Target, HTH deoR-type domain-containing protein from Faecalibaculum, numbered along the chain shown: MGHIPVPPFFRSAFLYTCFMNTDKKARQRQAAIRDLLQKQEVVTIREFCETLHASVATIRKDLTLLEERGCLRRVRGGAVSTEGTPRNTVYVSRLHLNEQEKTQIADQAVRLIQPHMKLILDAGTTCARLAQRILEEEIPCTVWTPNLTAIQILSRSPKITLMSAGGILDRDHNRFQGPVPGEFYADLYFLSPDGFCCGQATGTDQEESLRKRSFASQSDKVICLVEPSKEGRVAPFEIFCPAVTITEKGISSK
Starting binder, a nanobody, numbered sequentially along its chain: QVQLQESGGGLVQAGGSLRLSCAASGGIISDFLMGWFRQAPGKEREFVAASNWLVGMIYYADSVRGRFTISRDNAKNTVYLEMNSLKPEDTAVYYCAAGRNPIAFGWRPDEYDFWGQGTQVTVSS

Backbone model:
Amino acid sequence: MGHIPVPPFFRSAFLYTCFMNTDKKARQRQAAIRDLLQKQEVVTIREFCETLHASVATIRKDLTLLEERGCLRRVRGGAVSTEGTPRNTVYVSRLHLNEQEKTQIADQAVRLIQPHMKLILDAGTTCARLAQRILEEEIPCTVWTPNLTAIQILSRSPKITLMSAGGILDRDHNRFQGPVPGEFYADLYFLSPDGFCCGQATGTDQEESLRKRSFASQSDKVICLVEPSKEGRVAPFEIFCPAVTITEKGISSK
Amino acid sequence: QVQLQESGGGLVQAGGSLRLSCAASGGIISDFLMGWFRQAPGKEREFVAASNWLVGMIYYADSVRGRFTISRDNAKNTVYLEMNSLKPEDTAVYYCAAGRNPIAFGWRPDEYDFWGQGTQVTVSS
Repeated sequence: MGHIPVPPFFRSAFLYTCFMNTDKKARQRQAAIRDLLQKQEVVTIREFCETLHASVATIRKDLTLLEERGCLRRVRGGAVSTEGTPRNTVYVSRLHLNEQEKTQIADQAVRLIQPHMKLILDAGTTCARLAQRILEEEIPCTVWTPNLTAIQILSRSPKITLMSAGGILDRDHNRFQGPVPGEFYADLYFLSPDGFCCGQATGTDQEESLRKRSFASQSDKVICLVEPSKEGRVAPFEIFCPAVTITEKGISSK
Repeated sequence: QVQLQESGGGLVQAGGSLRLSCAASGGIISDFLMGWFRQAPGKEREFVAASNWLVGMIYYADSVRGRFTISRDNAKNTVYLEMNSLKPEDTAVYYCAAGRNPIAFGWRPDEYDFWGQGTQVTVSS
């Protein structure tokens, strides 16, 4: 590690080192976890630890990551296989993560919206919760969104001028990849980054991180929604330092 | 208990200007959602402007956007509504309001806990 140069997308060697150290052995262990759940519908943390020769902390970390990817569902003391779908998406696995905190975040965020505002509502399950709150509050507004779930929710409201991103659907994240129209200028841009640490929003995908910067440049105010799994996490690509951040604990602004 | 006292109302010709003041006591205005509402005779109370100072957001009703400006003086603990290009339709009793939760729907009167007694604004043709 000390002789490997830091790629240009990382702020420091420390961040790069954290990124690299989880790669190879973790993937093998995570594959073995999935194999066990195919053979046994329910596996306890103790069984994982004994079979895979790994610590409780390591197994819990793996189960969290695999649940985010839709490969399993965590239960008290272990994990269960997900059934019915041949392939689970990252979006689906995140629907069940931190549901209460996402609701608290959406409840705060919706209160920033005034009738007849123009909004950019980004991808992700937290933003989908905000779309639900906009629908429930019956707020008349114009919304541009790449978020397939938000499109489905907001299409039910006659009070919303709904503009959907076009282009290719990223099925794993339930998001369209089309651009914001050049003349669209939002009052508020809502996003949930992949990581948030030290006032910095970060992303796992370079193109999506650049798109978020573009969305911000077409908006008066950027509202960053940070649920607990994102706090303290540093993903590979820097996005920006948002002016307003909402967590389950409240709103802060710089 | 927050107490709000409006002043600055009166009679003005169409096209004229007025500045309303809302002096607050018993609380610091920066801790509250601060709003202005108005009520014409026989009509429901209507949203005019609100300020969420915590996040630096200001809200205006469409009927007043570009003509009215909400502002504050923290040293005087006072909120202002500067009204320009006044129209006869602006004739109403104007109320200052404060809400305990600074993160609230500023355009909804039920989000506000404290209300002033109001000041009359009359715009003649």

Whether a change helped or hurt binding was predicted by computation, as were the structures themselves, and none of it was confirmed by measurement.

### Step 1: W to F at position 107

Taken on its own, W to F at position 107 in CDR3 was predicted to disfavor binding, and by a wide margin. In the starting binder, the first reference, the W107 side chain hydrogen-bonded to the backbone of I113 and lay against Q114 and P115, all in one target loop. With F107 the model gave no placement that could be trusted, so the new contacts are unknown. A likely reason is that F is aromatic but has no polar group with which to replace the hydrogen bond. The reference kept W107.

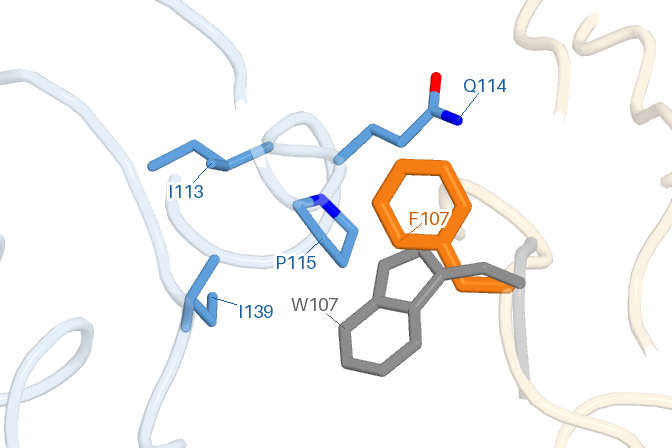
W to F at position 107, laid onto the earlier design's pose, with the old side chain in gray, the new one in orange and target residues I113, Q114, P115 and I139 in blue. The close-ups each come from a single predicted structure, whose polar contacts are dashed; the text follows the consensus of the predictions, so the two can differ.

### Step 2: F to Y at position 105

The F105Y variant's predicted binding to the target underperformed the reference. F105, also in CDR3, packed on V110, R111 and E137 of the target. Y105 kept all three contacts and added a hydrogen bond to E137, while L54 of the binder gained packing on I251. On contacts alone this should have been an improvement, so they do not explain the loss. F105 stayed.

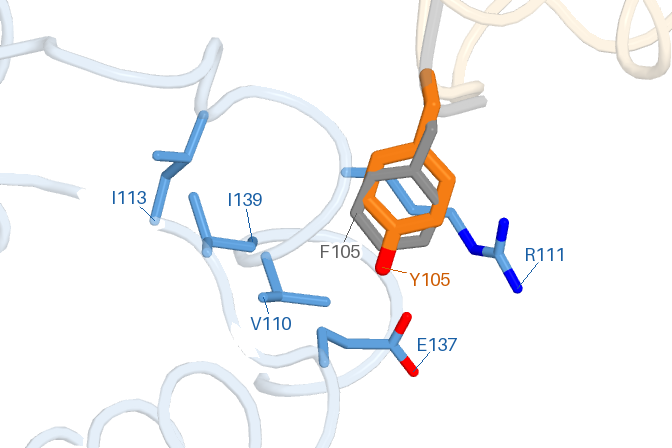
F to Y at position 105, shown with target residues V110, R111, I113, E137 and I139.

### Step 3: I to L at position 103

What I to L at position 103 did to predicted binding, relative to the reference, was reduce it severely. I103, another CDR3 residue, packed on I251, which lies in a strand of the target. The L103 variant had no dependable modelled position at the interface. The two side chains are equally greasy and equal in size, differing only in where they branch, so the contacts offer no firm reason for so large a drop. I103 was retained.

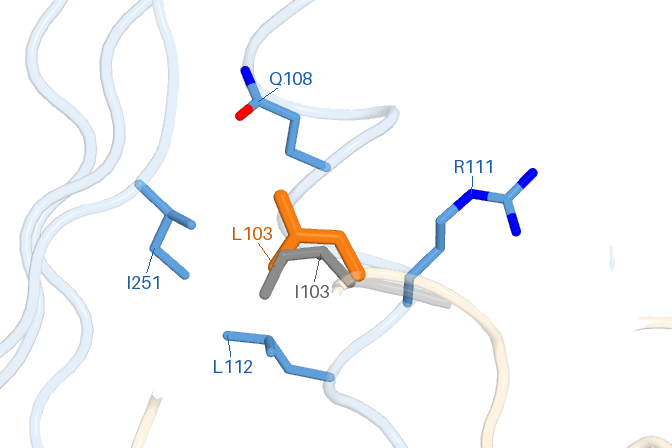
I to L at position 103, shown with target residues Q108, R111, L112 and I251.

### Step 4: I to V at position 103

Relative to the reference, I to V at position 103 made the predicted interaction with the target neither stronger nor weaker. V103 still packed on I251 and also touched Q108 and R111 on the neighboring helix. V is slightly smaller than I but just as hydrophobic, which probably accounts for the similar result. With nothing gained, I103 remained in the reference.

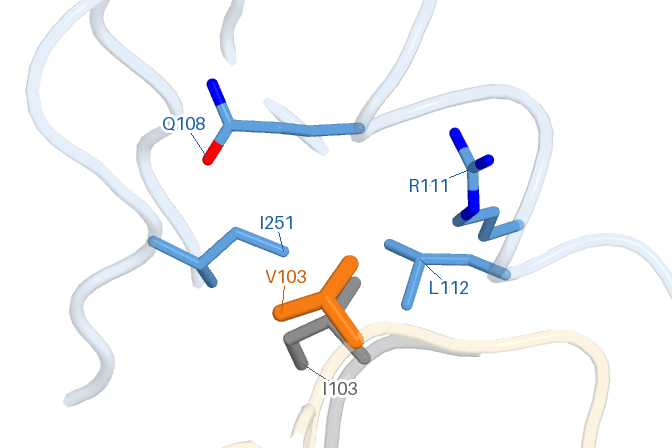
I to V at position 103, shown with target residues Q108, R111, L112 and I251.

### Step 5: G to N at position 56, I to L at position 103 and W to Y at position 107

Under these three mutations together, predicted affinity for the target went down sharply. In the reference, G56 in CDR2 made only marginal contact with K221, I103 packed on I251, and W107 held the I113 to P115 loop. No trustworthy pose was obtained for the triple variant, so none of the new side chains could be assigned contacts. Y107 would have kept an aromatic ring and a polar group, but in a smaller side chain than W. The combination does not show which mutation did the damage, and none was carried forward.

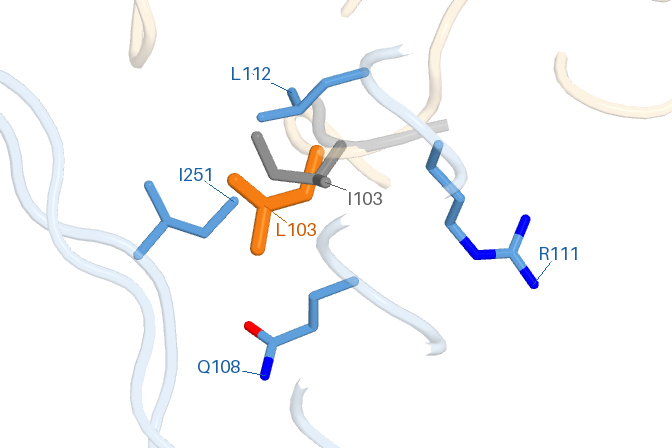
I to L at position 103 from the triple variant, laid onto the earlier design's pose, with target residues Q108, R111, L112 and I251.

### Step 6: F to A at position 105

F to A at position 105 in the binder was predicted to weaken binding to the target. The packing of F105 on V110, R111 and E137 disappeared. A105 instead packed on L112 and formed a backbone-to-backbone hydrogen bond with R111, and M57 in CDR2 lost its packing on L112. The small A side chain probably could not fill the space the aromatic ring had occupied. F105 was kept again.

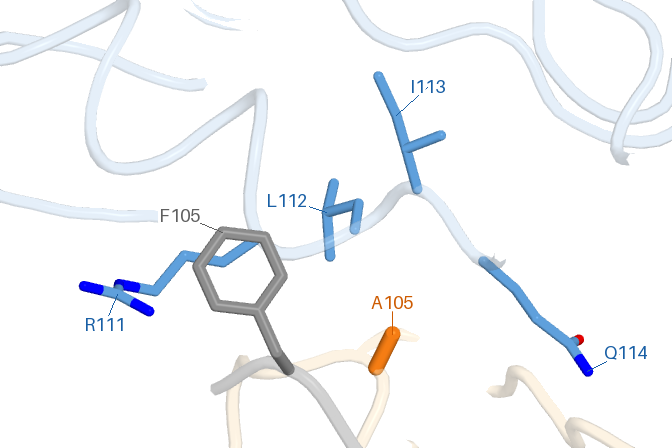
F to A at position 105, with the old binder laid onto the new pose and target residues R111, L112, I113 and Q114.

### Step 7: I to L at position 58, I to L at position 103 and G to A at position 106

Taken together, these three mutations were predicted to favor binding. L103 packed on Q108 as well as I251, where I103 had reached only I251. Positions 58 in CDR2 and 106 in CDR3 had no steady target contact before or after, and V55 gained packing on L112. The wider hydrophobic contact may have contributed, but L103 had fared badly alone in step 3, so the gain cannot be credited to it, nor to either partner. All three mutations entered the reference.

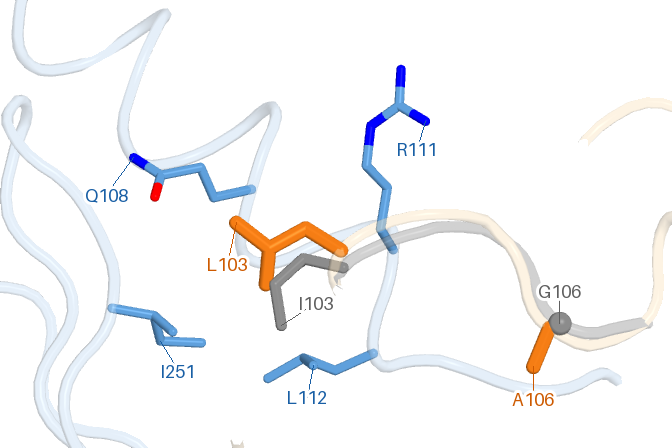
I to L at position 103 and G to A at position 106, shown with target residues Q108, R111, L112 and I251.

### Step 8: G to N at position 56

The G56N variant's predicted binding to the target outperformed the reference. G56 had made only slight contact with K221, a strand residue. N56 formed a hydrogen bond to K221 through its own backbone, while the backbone hydrogen bond from L54 to S253 was lost. A polar side chain probably suits this polar stretch of the target better than G, which has none, although the new bond itself did not come from the side chain. N56 was carried forward.

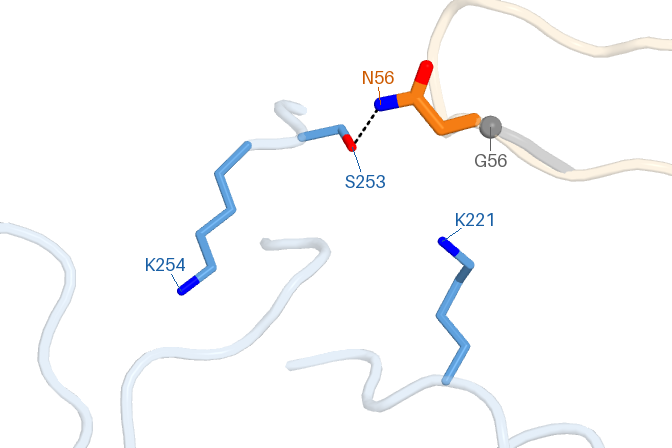
G to N at position 56, shown with target residues K221, S253 and K254.

### Step 9: F to W at position 105

What F to W at position 105 did to predicted binding, relative to the reference, was reduce it by a large margin. F105 packed on V110, R111 and E137. W105 kept R111 and E137 but not V110, and Y59 in CDR2 lost its packing on L112. W is aromatic too, but probably too bulky for a site that held F. F105 remained.

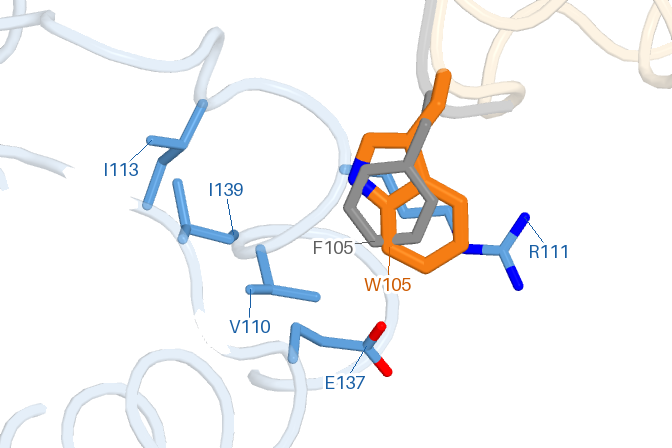
F to W at position 105, shown with target residues V110, R111, I113, E137 and I139.

### Step 10: L to Y at position 103

Relative to the reference, L to Y at position 103 made the predicted interaction with the target weaker. L103 had packed on both Q108 and I251, whereas Y103 packed on I251 alone. The larger aromatic side chain seems to have been a poorer match for this spot, gaining no hydrogen bond to offset the lost contact. L103 stayed in the reference.

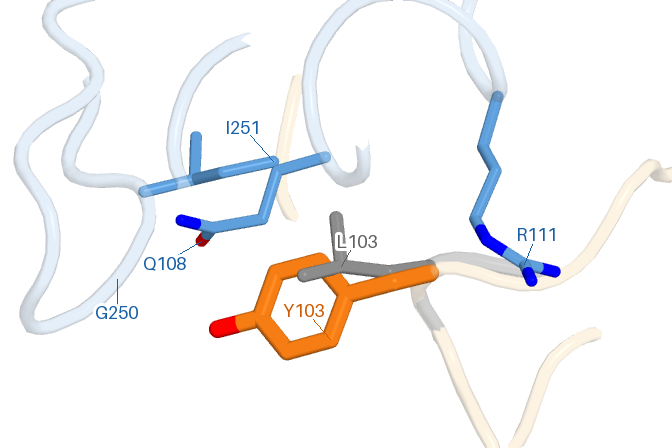
L to Y at position 103, shown with target residues Q108, R111, G250 and I251.

### Step 11: W to E at position 53

Under W to E at position 53, predicted affinity for the target went up. Neither W53 nor E53, in CDR2, made a steady contact with the target. Nearby, L54 regained its backbone hydrogen bond to S253 while V55 lost its own to K221, an exchange of one bond for another. These contacts do not account for the gain. E53 joined the reference.

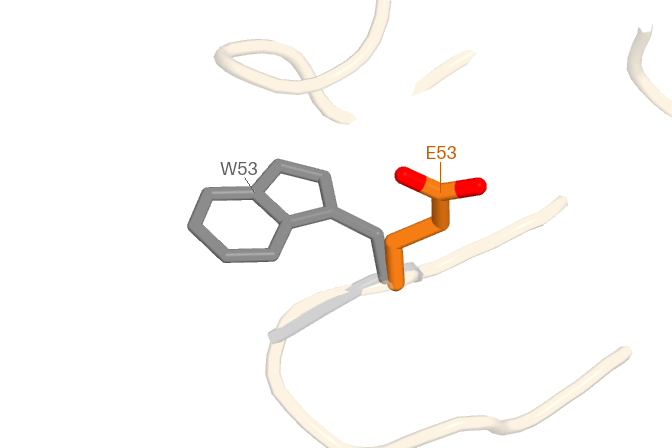
W to E at position 53, where no target residue lies close enough to be drawn.

### Step 12: L to N at position 103

L to N at position 103 in the binder was predicted to strengthen binding to the target. L103 had packed on Q108 and I251. N103 still packed on I251, and its side chain hydrogen-bonded to the backbone of Q108. V55 recovered its backbone hydrogen bond to K221, while M57 lost packing on L112. The likely benefit is that a compact polar side chain could form a hydrogen bond that L could not. N103 became part of the reference.

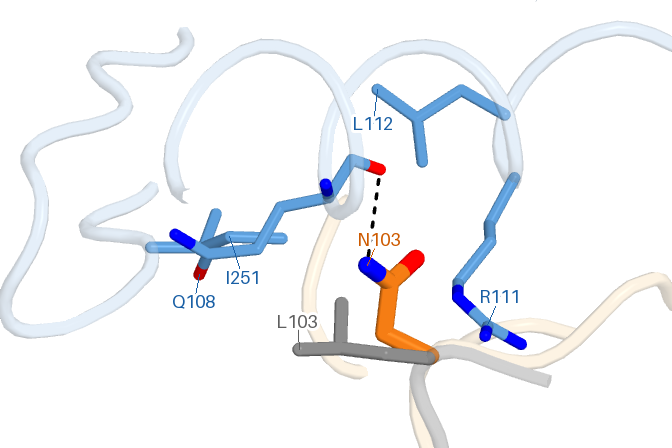
L to N at position 103, shown with target residues Q108, R111, L112 and I251.

### Step 13: N to G at position 56, L to I at position 58 and F to P at position 105

Taken together, these three mutations were predicted to disfavor binding strongly. N56 had by then been hydrogen-bonded to S253; G56 made only a backbone hydrogen bond to K221. Position 58 again had no steady contact. P105 packed on R111 alone, without V110 or E137. Elsewhere, Y59 lost packing on L112, N103 its hydrogen bond to Q108, and R108 its salt bridge with E137. P lacks the aromatic ring of F, a plausible part of the loss, but the mutations were not separated. None was kept.

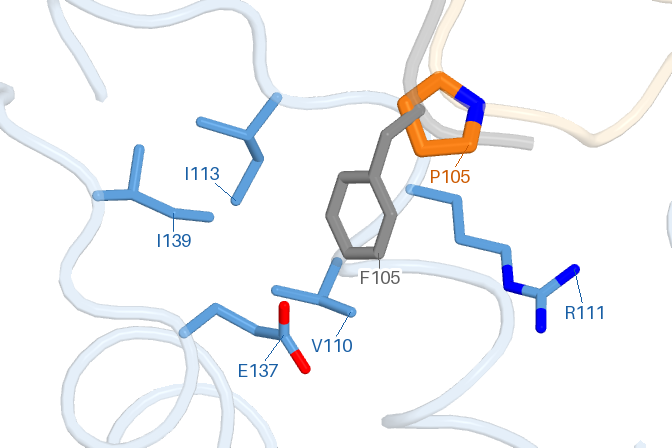
F to P at position 105 from the triple variant, shown with target residues V110, R111, I113, E137 and I139.

### Step 14: F to L at position 105

The F105L variant's predicted binding to the target fell far below that of the reference. F105 had packed on V110, R111 and E137, and no reliable placement was found for L105. L is hydrophobic but not aromatic, so greasiness alone was probably not enough here. F105 was left in place.

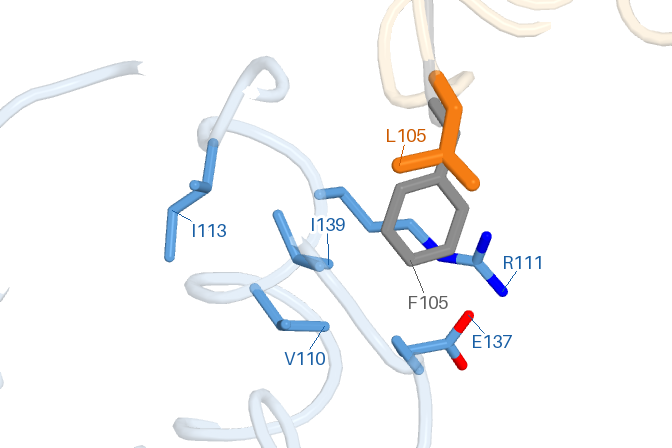
F to L at position 105, shown with target residues V110, R111, I113, E137 and I139.

### Final design and what the target favors

The best design overall was the reference reached at step 12, which carries E53, N56, L58, N103 and A106. It was predicted to bind far better than the starting binder, with a confidently modelled interface.

Final binder: QVQLQESGGGLVQAGGSLRLSCAASGGIISDFLMGWFRQAPGKEREFVAASNELVNMLYYADSVRGRFTISRDNAKNTVYLEMNSLKPEDTAVYYCAAGRNPNAFAWRPDEYDFWGQGTQVTVSS

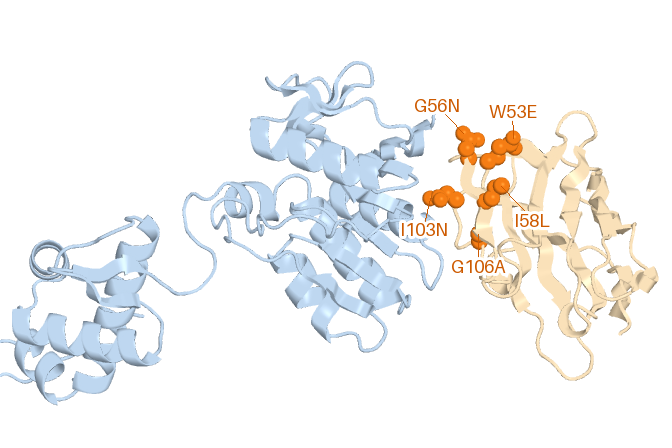
The whole final complex, with the target in pale blue, the binder in pale orange and the side chains that differ from the start as orange spheres.

The predictions favor a binder that meets this target with CDR2 and CDR3 together. Position 105 should stay F: Y, A, W and L were each predicted to be worse there, and P failed in company with other changes. The surface of V110, R111 and E137 appears to want an aromatic ring of that size without added polarity. Position 107 is best left as W, which both packs on Q114 and P115 and hydrogen-bonds to the backbone of I113; F was much worse alone, and Y failed within a combination.

Position 103 favors a compact side chain that packs on I251 and can hydrogen-bond to the backbone of Q108. N did both, V merely matched I, and Y was worse. L depended on its setting, poor alone yet acceptable alongside L58 and A106. At position 56, N was preferred over G when tested alone, near K221 and S253. E was preferred over W at position 53 for reasons the contacts do not reveal, and the separate effects of L58 and A106 remain unknown.

Several contacts in the final model were never tested by mutation, but their chemistry suggests keeping them: Y59 on L112, Q114 and M117, and the charged pairs of R108 with E137 and E111 with R111. What to avoid, on these predictions, is trimming or enlarging the aromatic side chain at 105, giving up the W at 107, or placing a bulky aromatic at 103.